# Recognizing a Mixed Polar and Nonpolar Surface on BamE

A surface that mixes charged and oily side chains poses a double problem. A binder has to cover the nonpolar groups while leaving the nearby charges either in water or with suitable partners. One such site lay on BamE, an outer membrane protein assembly factor from Clostridia, and the binder facing it was a nanobody.

Target sequence, possibly a single domain: MKEFVWKHKKLTVIGFAILFFFSRNIIIHTFSTEKWEKYPENRVDMVDDLLEKNELLGMTKQEVFLLLGQPTENAYFKTENNMVYYLGPERGLIRIDSEWLVLEIQENRVSKVDICRD

Starting nanobody: QVQLQESGGGLVQAGGSLRLSCAASGNISSINSMGWYRQAPGKEREFVASILRSGTAFYADSVKGRFTISRDNAKNTVYLQMNSLKPEDTAVYYCAVLTIGSGPRRLVALYWGQGTQVTVSS

Predicted structure:
Amino acid sequence: MKEFVWKHKKLTVIGFAILFFFSRNIIIHTFSTEKWEKYPENRVDMVDDLLEKNELLGMTKQEVFLLLGQPTENAYFKTENNMVYYLGPERGLIRIDSEWLVLEIQENRVSKVDICRD
Amino acid sequence: QVQLQESGGGLVQAGGSLRLSCAASGNISSINSMGWYRQAPGKEREFVASILRSGTAFYADSVKGRFTISRDNAKNTVYLQMNSLKPEDTAVYYCAVLTIGSGPRRLVALYWGQGTQVTVSS
Repeated sequence: MKEFVWKHKKLTVIGFAILFFFSRNIIIHTFSTEKWEKYPENRVDMVDDLLEKNELLGMTKQEVFLLLGQPTENAYFKTENNMVYYLGPERGLIRIDSEWLVLEIQENRVSKVDICRD
Repeated sequence: QVQLQESGGGLVQAGGSLRLSCAASGNISSINSMGWYRQAPGKEREFVASILRSGTAFYADSVKGRFTISRDNAKNTVYLQMNSLKPEDTAVYYCAVLTIGSGPRRLVALYWGQGTQVTVSS
């Protein structure tokens, strides 16, 4: 009797912990414009979701501004014909550099999408 | 729901100016991008200008240098200053709240105003 009850409590706690872990992971990695603008250092966690759900190629600058907000000012990768977004510290075990989303613009449209490290 | 009220349309001679206003009311906390479209008789509705809460503005090529969009965030009102007007600018001008659509990633008007007539005589 007690061993059966103890196993049910243990399985319930394990199930709840697994559910909680996956729920947190989904929230952290889901793109939204609000989170993107509010937490620029955490963009690395959501940029894959952004790119999967949004085909940035062919978007106008207006559409990019509406989706991603202001490009990062004074960005290392900035040129006359691109839009650059800071993504945060590089992903992986050794986090010396930062990651950046670089959108090349031709004729008011995104012509190339790159993720770069500085 | 958001309501948009345009004003300022009318009749003006070529070379003249008009200023359109669009006041937003209702559930306005989610509004970031507002803008203007126009529809001339027998033509499709076309983009004119838009402005973000930040003040960043965008213009159709046909109006660049002649039209200026601005906004007053405290009043939730957007203005379109139209200078050097041409007969080709004659249209019904519509205010819109803009977003990125959930299906195709396209600029989509979430809410429209009723429209205001602008007539430019030669």

All structures and outcomes described here were predicted by a model, and none came from experiment. Residues are numbered sequentially along each chain, not by an antibody scheme.

At the outset, the binder's CDR2 loop lay against target Gln62, Phe65 and Gln70. CDR1 met target Leu66, and CDR3 stretched from there across Glu63 to Glu55. Each step altered the best design so far, called the incumbent, and was judged against it.

## The loops around the target's Lys61–Leu66 helix

The first step swapped in S33A and F58W, and the nanobody ended up a far stronger binder in the prediction. In CDR1, Ala33 rested on target Leu66 as serine had. In CDR2, Trp58 kept the old ring's contacts with target Gln62 and Phe65 and also reached Lys61.

Nearby, binder Arg53 gained a salt bridge to target Glu34, and binder Ser54 and Thr56 gained hydrogen bonds to Glu37. Binder Ser50 lost its hydrogen bond to Gln62, and Leu52 left Phe65. A broader ring and a less polar neighbor for leucine may both have helped, but their effects were not separated. The pair was carried forward.

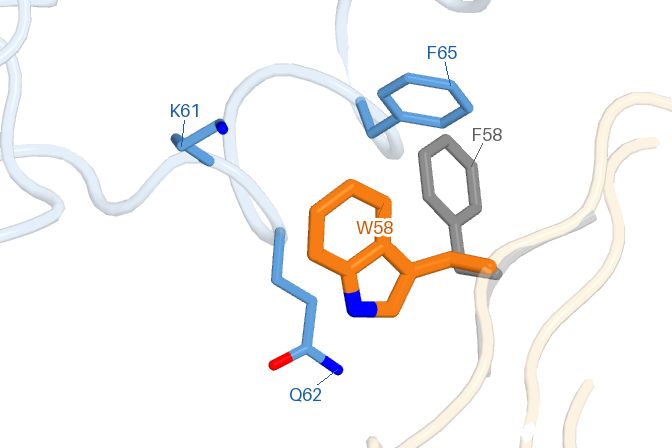
F58W beside target Lys61, Gln62 and Phe65, with the old binder laid onto the new pose, the old side chain gray, the new one orange and target residues blue. The close-ups each come from a single predicted structure, whose polar contacts are dashed; the discussion ignores those that don't recur across predictions.

In this model, L107G appeared to leave the binder far worse at binding BamE. Leu107 in CDR3 had lain against target Leu66 while its backbone hydrogen-bonded to Glu63. With glycine, the binder could not be placed reliably. Glycine removes the nonpolar side chain and loosens the backbone, so it plausibly undermined both interactions.

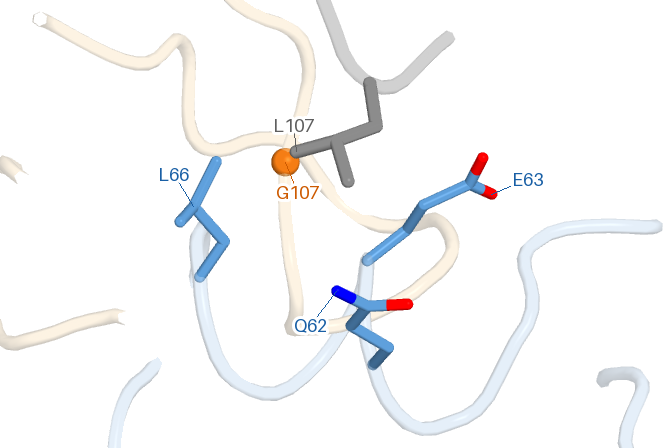
L107G laid onto the earlier design's pose, with target Gln62, Glu63 and Leu66.

## The edge near target Glu34

The predicted annotation for R53M was strongly affinity-reducing. Arg53 in CDR2 had paired with target Glu34, whereas the uncharged methionine found no lasting partner. Binder Thr56 also lost target Gly69 and Trp58 lost Gln62, although Leu107 gained packing against Glu63. Since the disturbance spread along the loop, the penalty could not be assigned simply to the missing salt bridge.

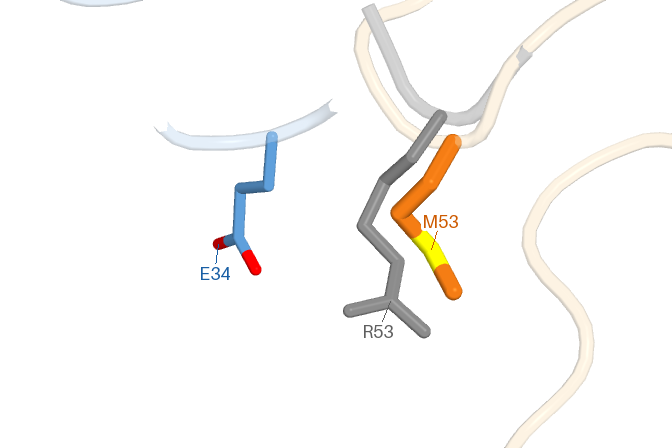
R53M beside target Glu34.

With N32F swapped in, the nanobody ended up a far weaker predicted binder. Asn32 in CDR1 had only grazed target Thr33 and Glu34, and the variant had no dependable bound arrangement. A bulky aromatic ring was probably hard to accommodate at this polar edge.

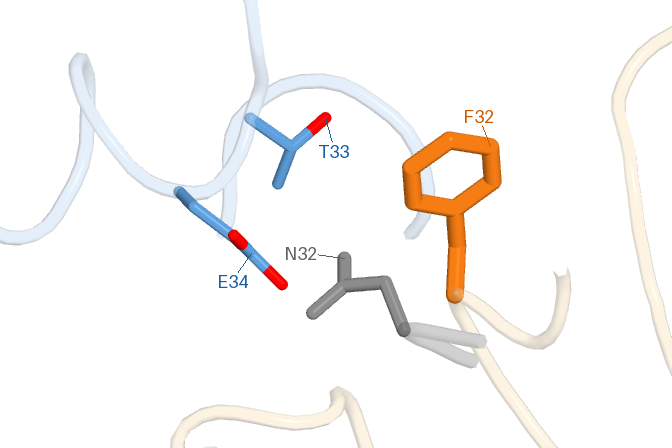
N32F near target Thr33 and Glu34.

Together, R53G and W58Y appeared to leave the modelled binder about as good at binding as the incumbent. Gly53 gave up the salt bridge to target Glu34, while Tyr58 covered Lys61, Gln62 and Phe65 as tryptophan had. Unless tyrosine masked a loss, the bridge was dispensable, which suggested that the earlier penalty had more to do with methionine itself. Neither substitution was retained.

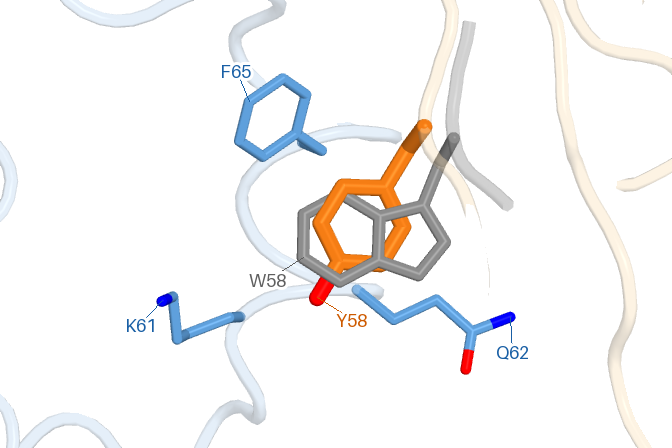
W58Y against target Lys61, Gln62 and Phe65.

## CDR2 over target Phe65

T56S was annotated as affinity-enhancing in the prediction. Binder Ser56 preserved threonine's hydrogen bond to target Glu37 and its contact with Phe65, but no longer leaned on Gly69 and Gln70. Binder Trp58 now reached target Pro71 and Met83, Leu52 moved from Leu66 to Phe65, and Arg53 lost its salt bridge.

Removing a methyl group while keeping the hydroxyl may have let the loop settle with its indole against more nonpolar surface. This design became the incumbent.

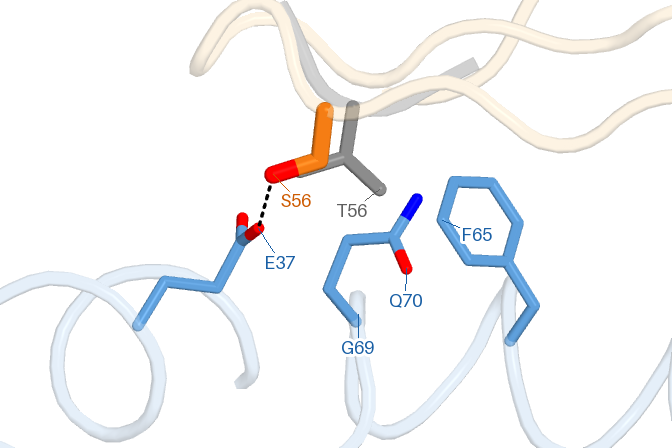
T56S with target Glu37, Phe65, Gly69 and Gln70.

Swapping in W58A gave a binder predicted to be weaker. The indole of binder Trp58 had spanned target Lys61, Phe65, Pro71 and Met83, of which alanine kept only Phe65. A methyl group was presumably too small to cover this patch.

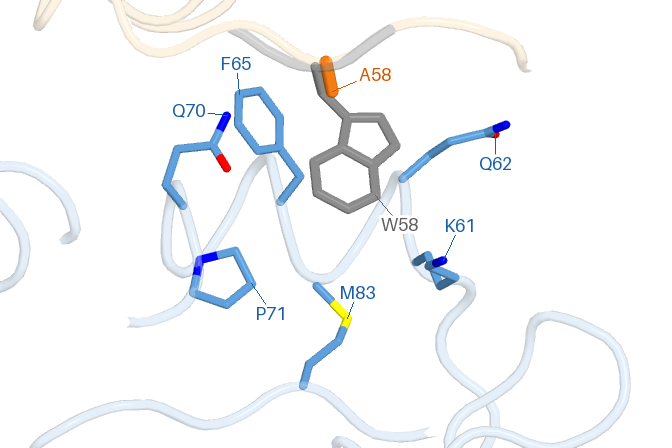
W58A among target Lys61, Gln62, Phe65, Gln70, Pro71 and Met83.

## CDR1 and the approach to target Leu66

In the model, I28T seemed to make the binder neither better nor worse at binding. Neither isoleucine nor threonine at this CDR1 position made steady contact with BamE, which probably explained why the change in polarity mattered so little. The incumbent kept Ile28.

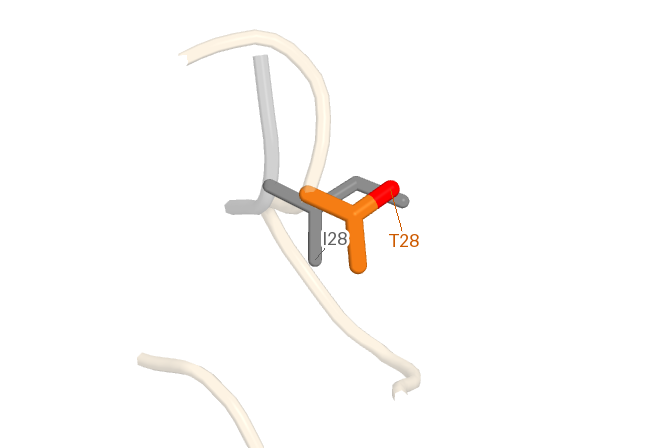
I28T, with no target residue close enough to be drawn.

The computed annotation for A33T was affinity-reducing. The binder's new threonine still touched target Leu66, as alanine had, but binder Trp58 lost target Pro71. A branched, partly polar side chain here may have shifted the seating of the binder enough to be felt in CDR2.

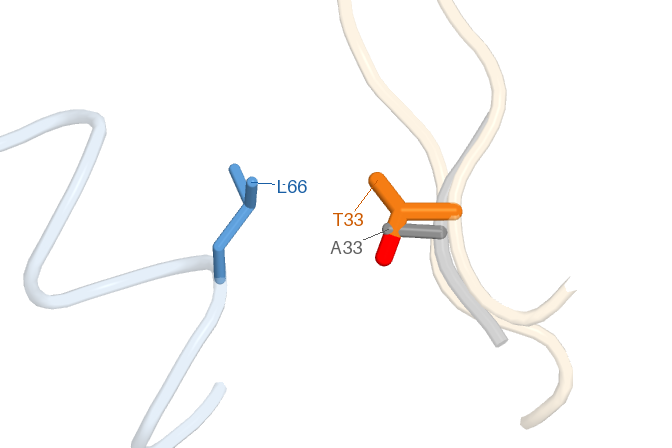
A33T against target Leu66.

## Polar and nonpolar partners for CDR2 and CDR3

Once S50N and S54D were swapped in, the expected binding was far weaker. In CDR2, Ser50 had brushed target Phe65 and Leu66, and Ser54 had hydrogen-bonded to Glu37. No trustworthy pose emerged for the variant. Aspartate could have repelled the glutamate, and asparagine could have crowded the nonpolar patch, but the step did not distinguish these explanations.

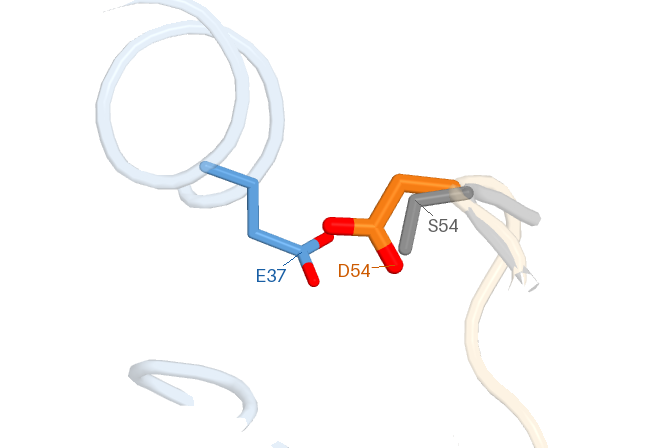
S54D laid onto the earlier design's pose, beside target Glu37.

T99Y and I100R, both in CDR3, appeared to leave the modelled binder worse at binding. Thr99 had skimmed target Leu66, whereas tyrosine made no persistent contact. Ile100 had rested on target Glu63 and Leu66, while arginine instead touched Leu67 and hydrogen-bonded to target Asn54.

Binder Ala33 also lost Leu66, although Leu52 gained it. The new contacts apparently did not repay the disrupted packing around that leucine, though neither substitution could be blamed alone.

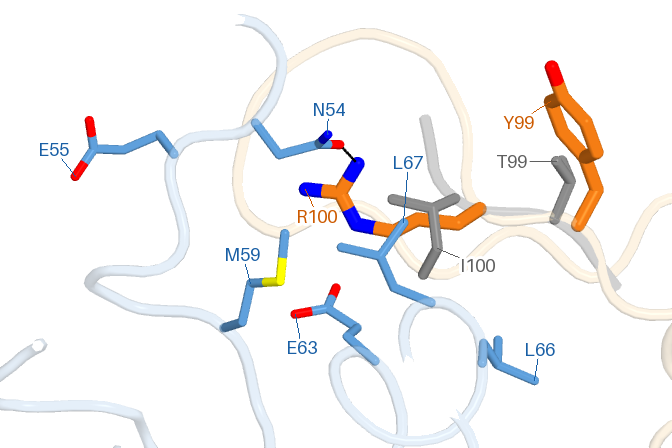
I100R and T99Y with target Asn54, Glu55, Met59, Glu63, Leu66 and Leu67.

For A57Y with T99D, the predicted annotation was affinity-neutral. Binder residue 57 hydrogen-bonded to target Gln70 through its backbone, which tyrosine supplied just as alanine had. Binder Asp99 remained, like threonine, at the fringe of target Leu66. Neither side chain seemed to contribute much, and the pair was not kept.

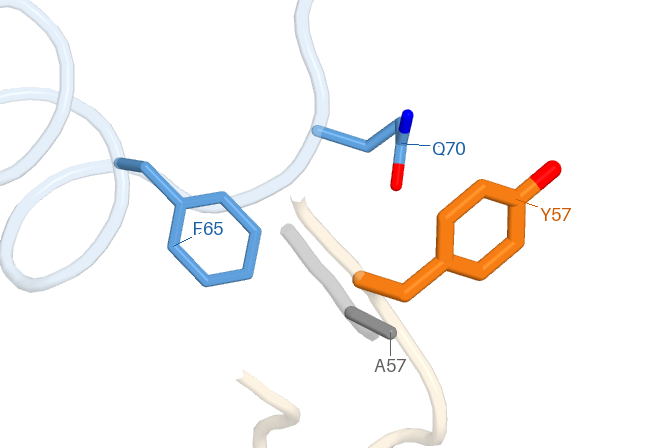
A57Y beside target Phe65 and Gln70.

## The rim beside target Thr33

With N32S swapped in, the nanobody was predicted to bind much like the incumbent. Binder Asn32 had made only glancing contact with target Thr33 and Leu66, and the shorter serine made none that lasted. Those contacts seemed to be worth little, and the incumbent stood.

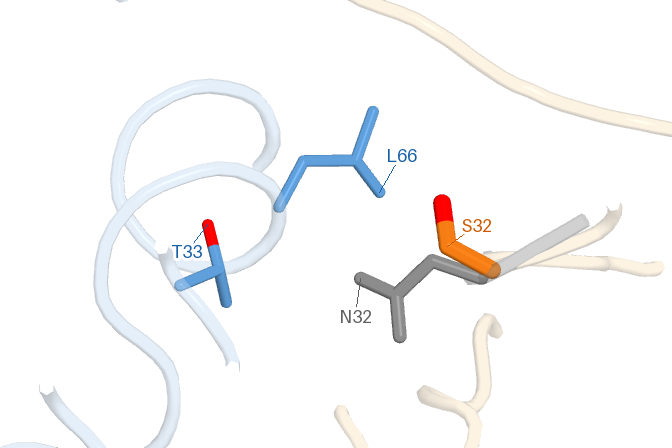
N32S near target Thr33 and Leu66.

In this model, N32D appeared to leave binding essentially unchanged. Binder Asp32 had no steady partner. In CDR3, Arg106 gained contact with target Glu55 and a backbone hydrogen bond to Glu63, while Leu107 lost Leu66. Asn32 stayed, but the position seemed to tolerate small polar residues, in contrast to the phenylalanine tried earlier.

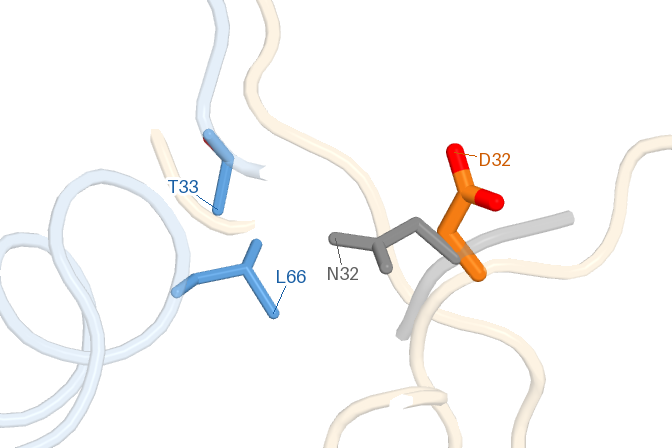
N32D near target Thr33 and Leu66.

## The flanks of the helix

W58F was annotated by the model as affinity-reducing. Binder Phe58 held target Lys61 and Phe65 and picked up Gln62, but lost Pro71 and Met83. The reach of the larger indole therefore seemed to matter. Tyrosine had been tolerated, but alongside R53G and before Trp58 had acquired those farther contacts.

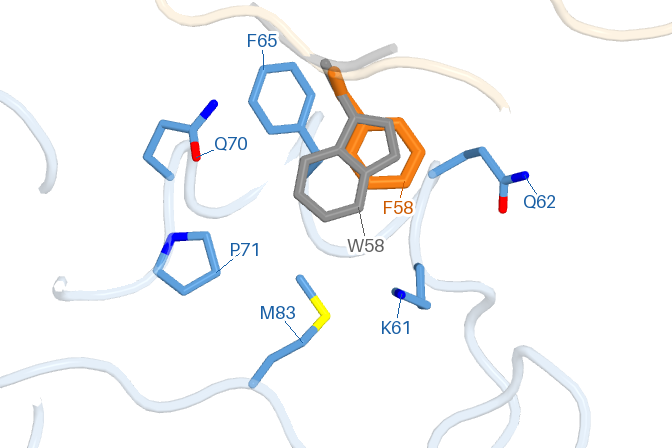
W58F among target Lys61, Gln62, Phe65, Gln70, Pro71 and Met83.

Swapping in R106I produced a weaker binder by prediction. Arg106 in CDR3 had lain along target Met59 and Glu63. Isoleucine scarcely reached Glu63, and binder Leu107 also lost its packing there. Arginine's length and positive charge probably suited this acidic flank better than a short branched chain did, although no salt bridge had been seen.

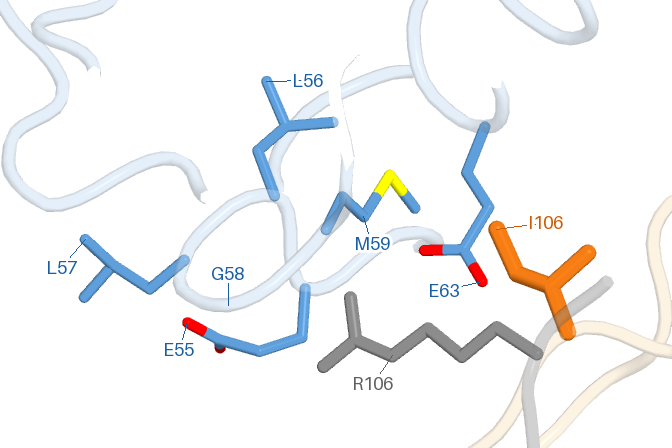
R106I with target Glu55, Leu56, Leu57, Gly58, Met59 and Glu63.

## The interface as a whole

The best design overall carried S33A, T56S and F58W. It was predicted to bind far better than the starting nanobody, with moderate confidence in the modelled interface.

Final nanobody: QVQLQESGGGLVQAGGSLRLSCAASGNISSINAMGWYRQAPGKEREFVASILRSGSAWYADSVKGRFTISRDNAKNTVYLQMNSLKPEDTAVYYCAVLTIGSGPRRLVALYWGQGTQVTVSS

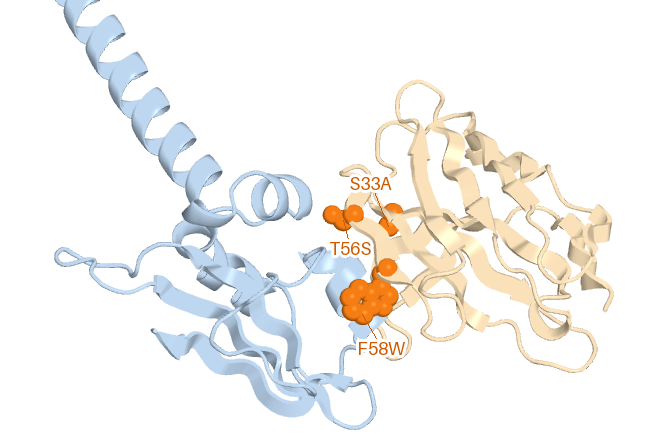
The final complex, with the target pale blue, the binder pale orange and the side chains changed by S33A, T56S and F58W as orange spheres.

The predictions favored broad nonpolar coverage flanked by small side chains. Tryptophan at binder position 58 spanned target Lys61, Phe65, Pro71 and Met83, with binder Leu52 also on Phe65 and framework Phe47 on Gln62. A compact alanine at binder position 33 joined Leu98, Ile100 and Leu107 around target Leu66.

For the polar border, the predictions favored serines at binder positions 54 and 56, facing target Glu37, and a long arginine at 106, along Met59 and Glu63. The backbones of binder residues 57 and 107 supplied hydrogen bonds to target Gln70 and Glu63, respectively.

The binder substitutions they disfavored were alanine or phenylalanine at 58, threonine at 33 or 56, phenylalanine at 32, methionine at 53, isoleucine at 106 and glycine at 107. S50N with S54D, and T99Y with I100R, were disfavored as pairs. Positions 28 and 57, where the side chain seemed to do little, tolerated the replacements tried, as did position 32 while it stayed small and polar.